# A nanobody against the tryptophan face of expansin

A tryptophan within reach of all three of the nanobody's CDR loops marked this site on a rosid expansin, a protein that loosens plant cell walls. The site also took in neighbouring strands and a loop bearing a tyrosine and a phenylalanine.

Target sequence: MFTTIAIYRAGIVPVQYRRVPCRKSGGVKFQLSGNPYFLIVLIYNVADAGDILRVLVKGSKTDWAPMTHNWGQNWHTGLKLVGQDLSFWVTTSDRKAVKFLSIVPSYWQFGQTYQGSINF

Starting nanobody: EVQLVESGGGLVQAGGSLRLSCAASGFTARILISGWYRQAPGKQRVVVASIFHNGSTIYPDSVKGRFTISRDNAKNTVYLQMNSLKPEDTAVYYCAKITVSGGRFGDHWGQGTQVTVSS

A model of the two together, with the target as the first chain:
Amino acid sequence: MFTTIAIYRAGIVPVQYRRVPCRKSGGVKFQLSGNPYFLIVLIYNVADAGDILRVLVKGSKTDWAPMTHNWGQNWHTGLKLVGQDLSFWVTTSDRKAVKFLSIVPSYWQFGQTYQGSINF
Amino acid sequence: EVQLVESGGGLVQAGGSLRLSCAASGFTARILISGWYRQAPGKQRVVVASIFHNGSTIYPDSVKGRFTISRDNAKNTVYLQMNSLKPEDTAVYYCAKITVSGGRFGDHWGQGTQVTVSS
């Protein structure tokens, strides 16, 4: 998504002014929420690669399992994943797919945000 | 100004029933999950019922079949129907909601209501 960068001579810049392209710093971010029966992930800081079409989650003791899309950037699973490291496999509408392996450590807690090393 | 207010707690004999209510006010963000948690003396707070934005519900085995979560969106109220109550259900019961606003999750908790189940 576009990010407004503080440019000394321009705020939100119309087309005839200088624009700073919306760029993402660092990898995709994953904020965890919910409870042991509903793990919810908010996936953000995604480079302009289109909408997220599919998300799979894997615990250290599970295989890949699809997550259910709620709305916007949040997805959920009913799998019991507390105490396991987590990986995410994310597919965007421009058909790019990235595996974010073990980006969430086994001691994770609800409310925390974890960042992958790559972006789309 | 976000508030969650629980009511309906009290003293009840084993085998009895109670219905808890959680009235919500001041919410402008979309609610993703509503739930009931309980905390017995000396224990950690644990979830006993959850209802997701799409209506899906989940219960731990300890209360499944006895407790039912429901909601009335017109009244901004979530309910917990507790049947076949046992002394081990004695706890403070809390209503909680998870919201999504501005691209972030928010957690909101009520003050709790005491449920005491006597033998």

All structures and changes in binding described here were computed, not measured. Numbering runs sequentially along each chain, without an antibody scheme, and residues belong to the binder unless marked as the target's. Each mutant was compared with the reference, meaning the best design up to that point.

## CDR1 and CDR2 around target W71

R30P replaced a CDR1 arginine that lay against target W71. Set against the starting design, the mutant was predicted to bind far more weakly. It could not be placed reliably on the target, so no contacts were available to explain the loss.

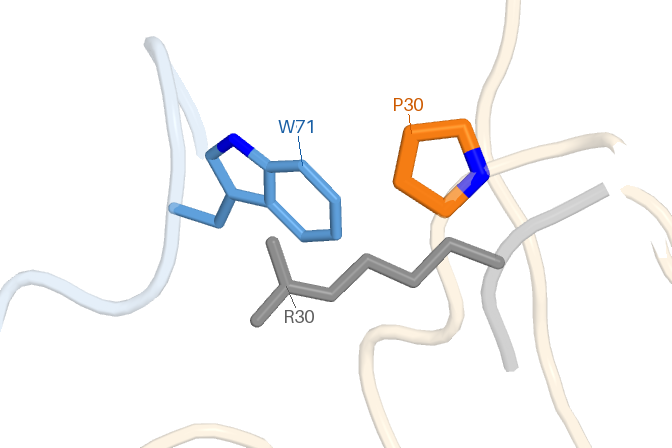
R30P is shown beside target W71, with the old side chain gray, the new one orange and target residues blue. Each close-up shows one of several predicted models, with close polar atoms joined by dashes; the description keeps to bonds found in a majority of the models.

H53R changed a CDR2 histidine that touched target N70 and W71. The predicted consequence was greatly weakened binding. No dependable complex emerged; the longer, charged arginine may have fitted poorly in this version of the interface.

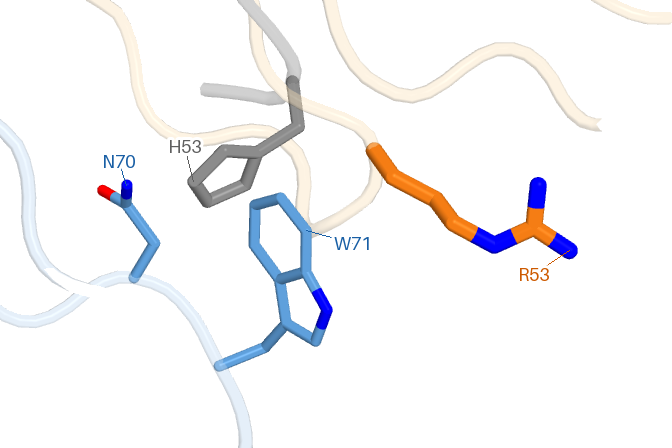
H53R is shown with target N70 and W71.

H53R/N54D/G103L combined that substitution with changes to N54, which had no steady target contact, and CDR3's G103, which grazed target L42. Under these substitutions, modelled affinity moved sharply downward. The binding mode was uncertain, and since H53R alone had done similar harm, little could be inferred about the other two.

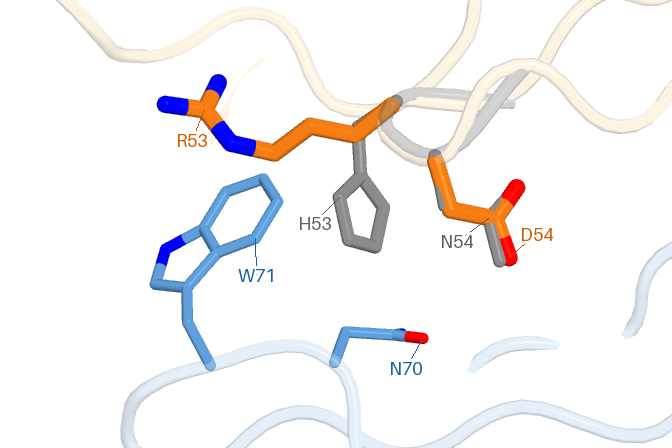
H53R and N54D are shown near target N70 and W71, with the mutant laid onto the reference pose.

## CDR2 at the aromatic loop, and CDR1 position 30

I58G removed a CDR2 side chain that rested on target Y37 and F38. As a result, predicted affinity increased greatly, and this mutant became the reference.

G58 barely reached those rings, but the interface shifted around it. S56 met target F38, I33 met target G34, and H53 formed a hydrogen bond to target N70. Contacts were lost between V47 and target N35, R104 and target Y44, and F105 and target L32. The branched isoleucine had probably kept the binder from settling against the aromatic loop.

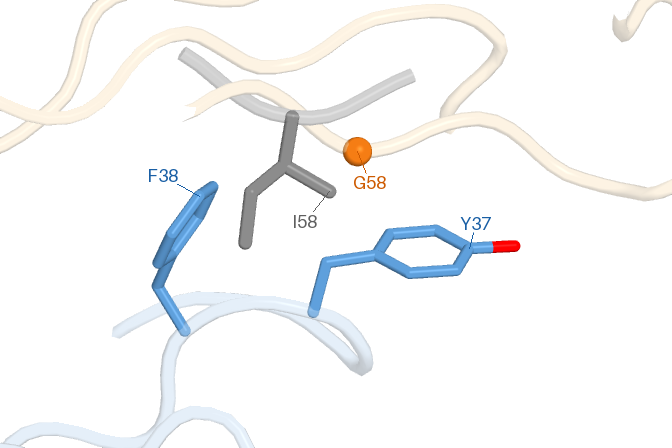
I58G is shown with target Y37 and F38.

R30P was then made on the I58G reference, where the arginine still lay on target W71. The model returned essentially unaltered binding, and R30 stayed. Proline kept the tryptophan contact, although H53 lost its hydrogen bond to target N70. A better-seated interface may have absorbed a change that the starting design could not.

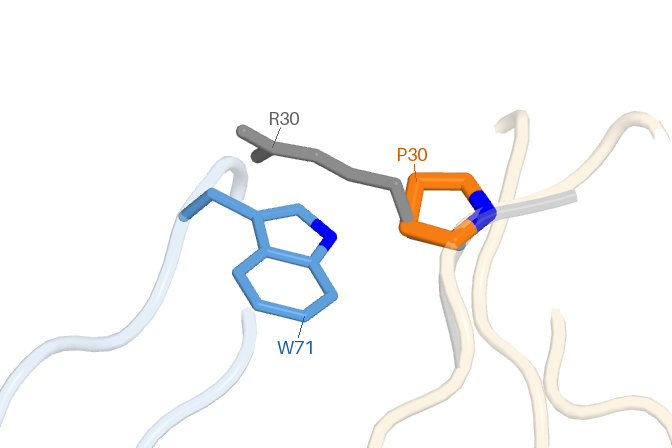
R30P is shown next to target W71.

## CDR3 over the strands, and positions 30 and 58

G103L put a leucine where glycine had only brushed target L42. Versus the reference, the mutant was predicted to bind more tightly, and G103L was carried forward with I58G. L103 reached target Y44 and Q73, while the hydrogen bond from H53 to target N70 disappeared. Burying leucine against the tyrosine ring and the glutamine side chain likely supplied the gain.

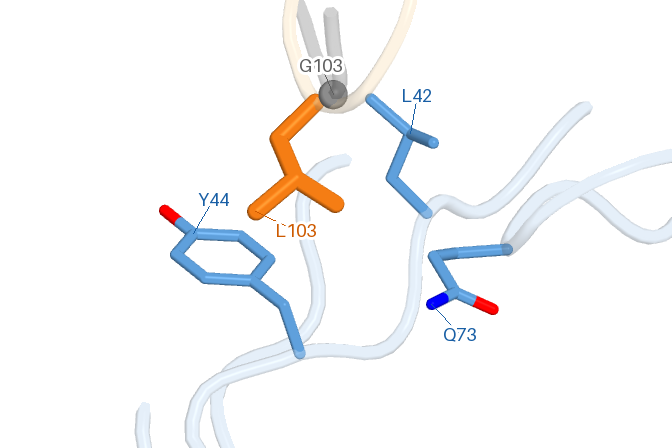
G103L is shown with target L42, Y44 and Q73.

R30P, now on the I58G/G103L reference, again replaced the arginine touching target W71. The computed consequence was roughly preserved binding, and the reference stood. Proline again took over the contact, suggesting that arginine's charge was dispensable in this background.

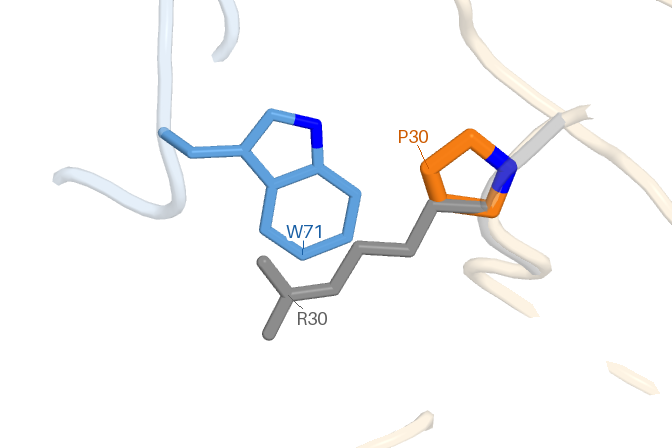
R30P is shown alongside target W71.

G58D introduced aspartate where glycine skimmed target Y37 and F38. Under G58D, predicted affinity fell steeply. The model found no convincing pose. As with isoleucine, a side chain here probably crowded the rings, and a carboxylate would also be costly to withdraw from water.

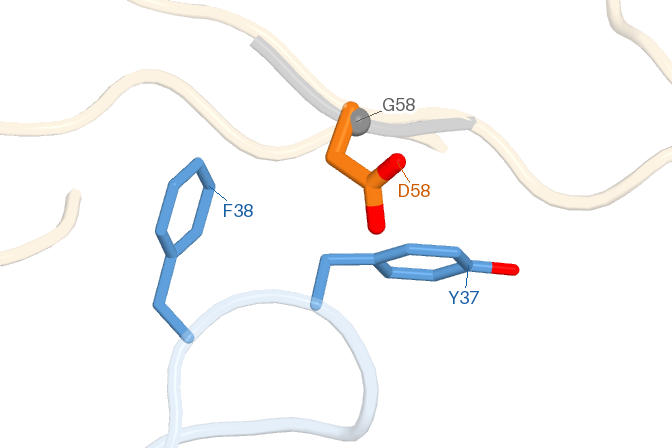
G58D is shown near target Y37 and F38, with the mutant laid onto the reference pose.

## The loops flanking target W71 and Y44

I31V shortened a CDR1 residue in marginal contact with target W71. Computed affinity held about level as a result, and I31 was retained. Valine was just as peripheral, which probably explained why a methylene group mattered so little.

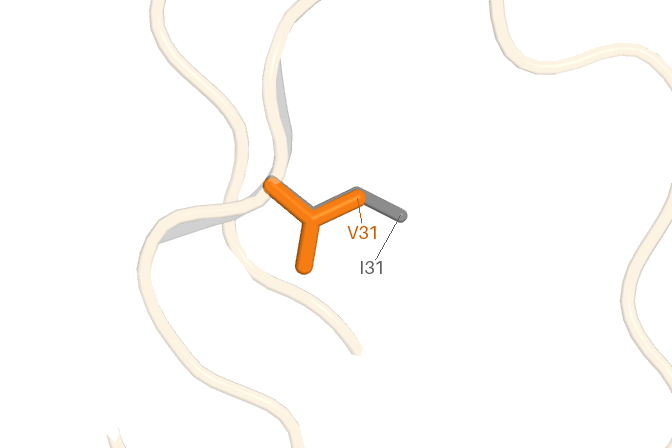
I31V is shown with no target residue close enough to draw.

R30I/H53R/L103G altered two residues resting on target W71 and removed the leucine from target Y44 and Q73. The model's output was severely impaired binding. I30 stayed on target W71, but R53 scarcely touched it, and G103 only grazed target L42. F105 gained contacts with target V41 and N74. Undoing G103L likely accounted for part of the loss; the shares of R30I and H53R could not be separated.

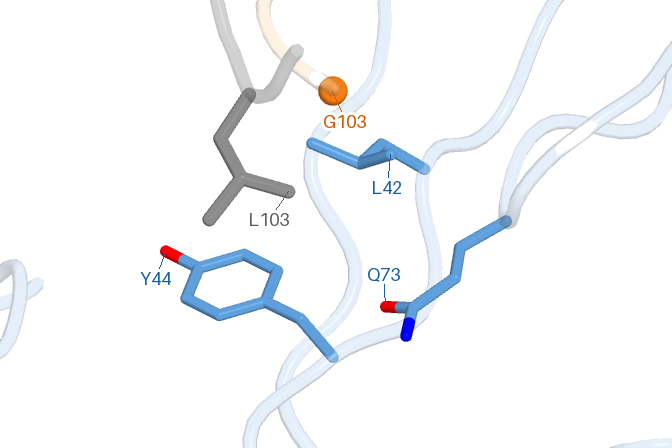
L103G is shown with target L42, Y44 and Q73.

I31Y/L32N/L103I changed the peripheral I31, the L32 that nestled among target I40, N70 and W71, and the L103 on target Y44 and Q73. Relative to the reference, this mutant was predicted to bind far more weakly. It had no reliable placement. A polar asparagine in place of L32 was a plausible cause, but the bulky tyrosine or the differently branched isoleucine could also have contributed.

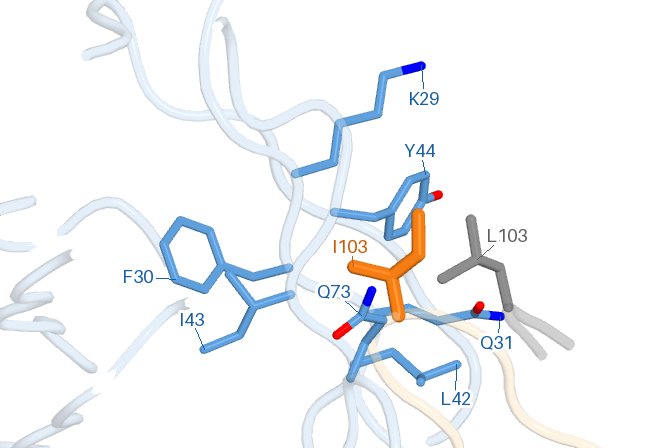
L103I is shown with target K29, F30, Q31, L42, I43, Y44 and Q73, with the mutant laid onto the reference pose.

## CDR1 against target W71 and I40

R30Y exchanged the arginine on target W71 for an aromatic residue. The predicted consequence was weakened binding. Tyrosine still lay against the tryptophan, as the tolerated proline had, so the contacts did not explain the decline.

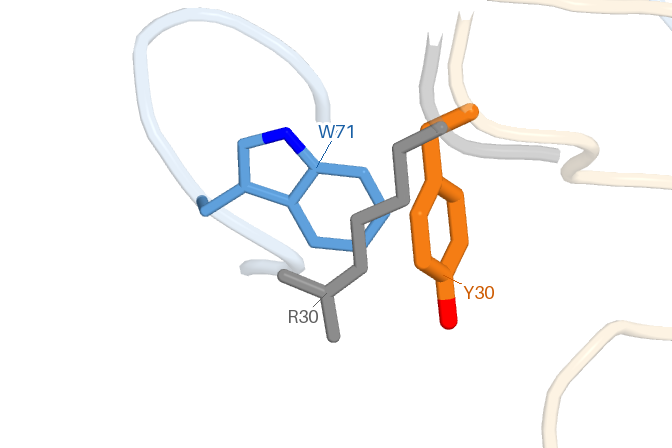
R30Y is shown with target W71.

L32E placed a negative charge where leucine contacted target I40, N70 and W71. Under L32E, modelled affinity moved far downward. Glutamate still touched target I40 and formed hydrogen bonds to target N70 and W71. H53 regained its bond to target N70 but came off target W71. The new hydrogen bonds apparently could not repay the cost of burying a charge in a largely hydrophobic spot.

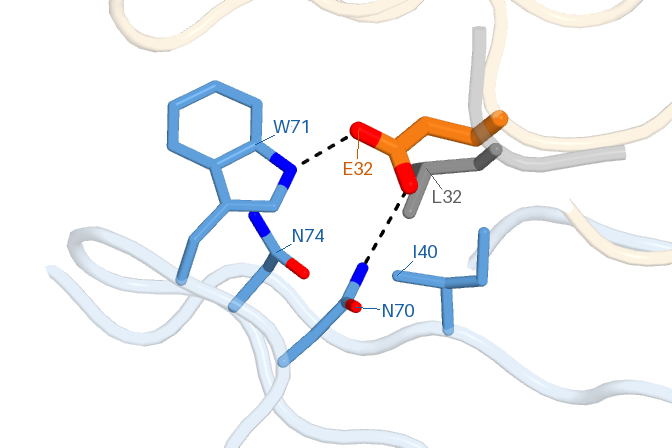
L32E is shown with target I40, N70, W71 and N74.

L32G removed the same leucine side chain from target I40, N70 and W71. As a result, predicted affinity decreased greatly. Glycine kept only a faint contact with target W71. Together with L32E, this suggested that the position needed both bulk and nonpolar character.

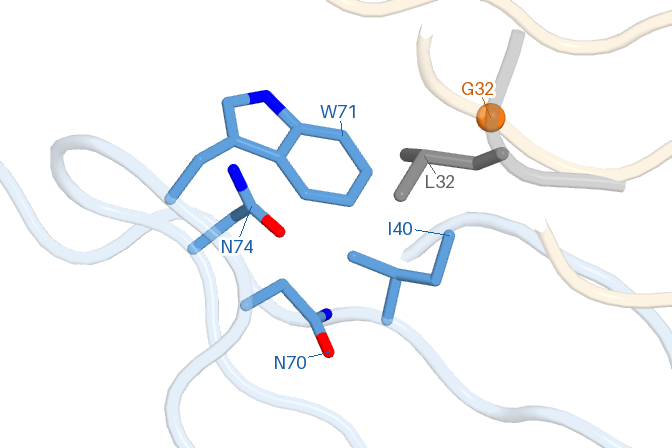
L32G is shown with target I40, N70, W71 and N74.

## The CDR2 tip and the central strands

H53R/N54D/D107N changed H53 on target W71, N54 with no steady partner, and CDR3's D107, which grazed target S33. The model predicted improved binding, and all three substitutions entered the reference.

R53 lay on target W71, D54 still lacked a steady contact, and N107 remained at the edge of target S33, while F52 lost contact with target I40. These contacts offered no clear reason for the gain, and no single substitution could be credited. H53R had previously appeared only in mutants predicted to be far weaker, so its effect may have depended on the surrounding sequence.

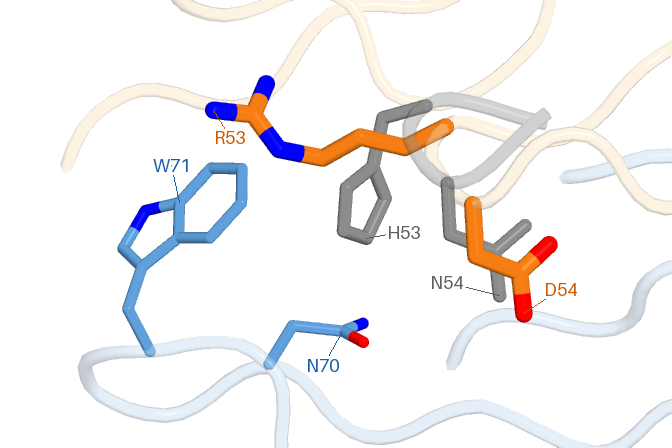
H53R and N54D are shown with target N70 and W71.

L32R/I33V/F105M changed three hydrophobic residues: L32 on target I40, N70 and W71; I33 on target G34, F38 and I40; and F105 across target Q31, S33, I40 and L42. Against the reference, the mutant's predicted binding was far weaker. No trustworthy pose was obtained. A charge at position 32 was suspect given L32E, though shortening I33 and losing the F105 ring may also have loosened the packing around target I40.

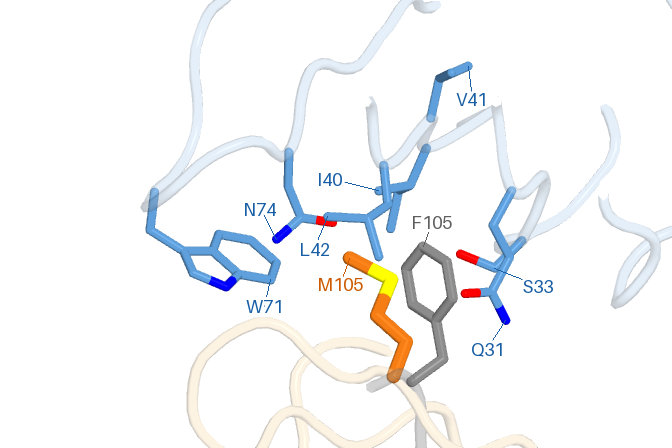
F105M is shown with target Q31, S33, I40, V41, L42, W71 and N74.

## The whole interface

The best design carried H53R/N54D/I58G/G103L/D107N. Its interface was modelled with confidence, and it was predicted to bind far better than the starting nanobody.

Final sequence: EVQLVESGGGLVQAGGSLRLSCAASGFTARILISGWYRQAPGKQRVVVASIFRDGSTGYPDSVKGRFTISRDNAKNTVYLQMNSLKPEDTAVYYCAKITVSGLRFGNHWGQGTQVTVSS

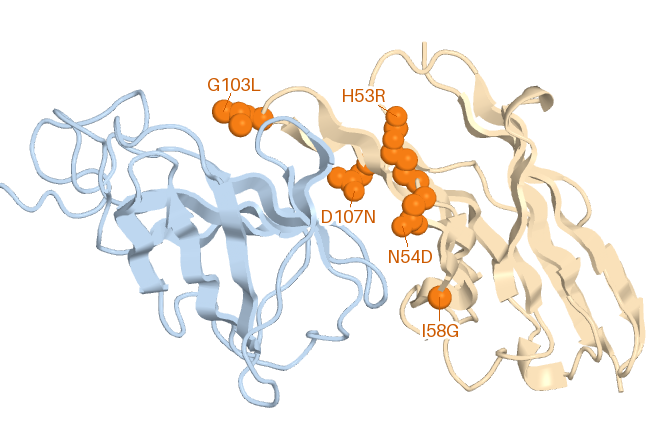
The final complex is shown with the target pale blue, the binder pale orange and the side chains that differ from the start as orange spheres.

The predictions favored hydrophobic coverage of the target's strands and room for its aromatic loop. Single substitutions gave the clearest support to leucine at binder position 32, against target I40, N70 and W71; leucine at 103, against target Y44 and Q73; and glycine at 58, opposite target Y37 and F38.

In the final model, nonpolar I33, F52, V100 and F105 covered much of the remaining site, while V47 and P60 met target Y37. Hydrogen bonds joined S50 to target N35 and the Y59 backbone to target Y37. None of these positions was varied alone, so their importance was inferred from structure.

Position 31 tolerated valine, whereas proline at 30 and arginine at 53 were acceptable only in some backgrounds and would need rechecking in any new one. The predictions argued against tyrosine at 30, isoleucine or aspartate at 58, and a charged or missing side chain at 32.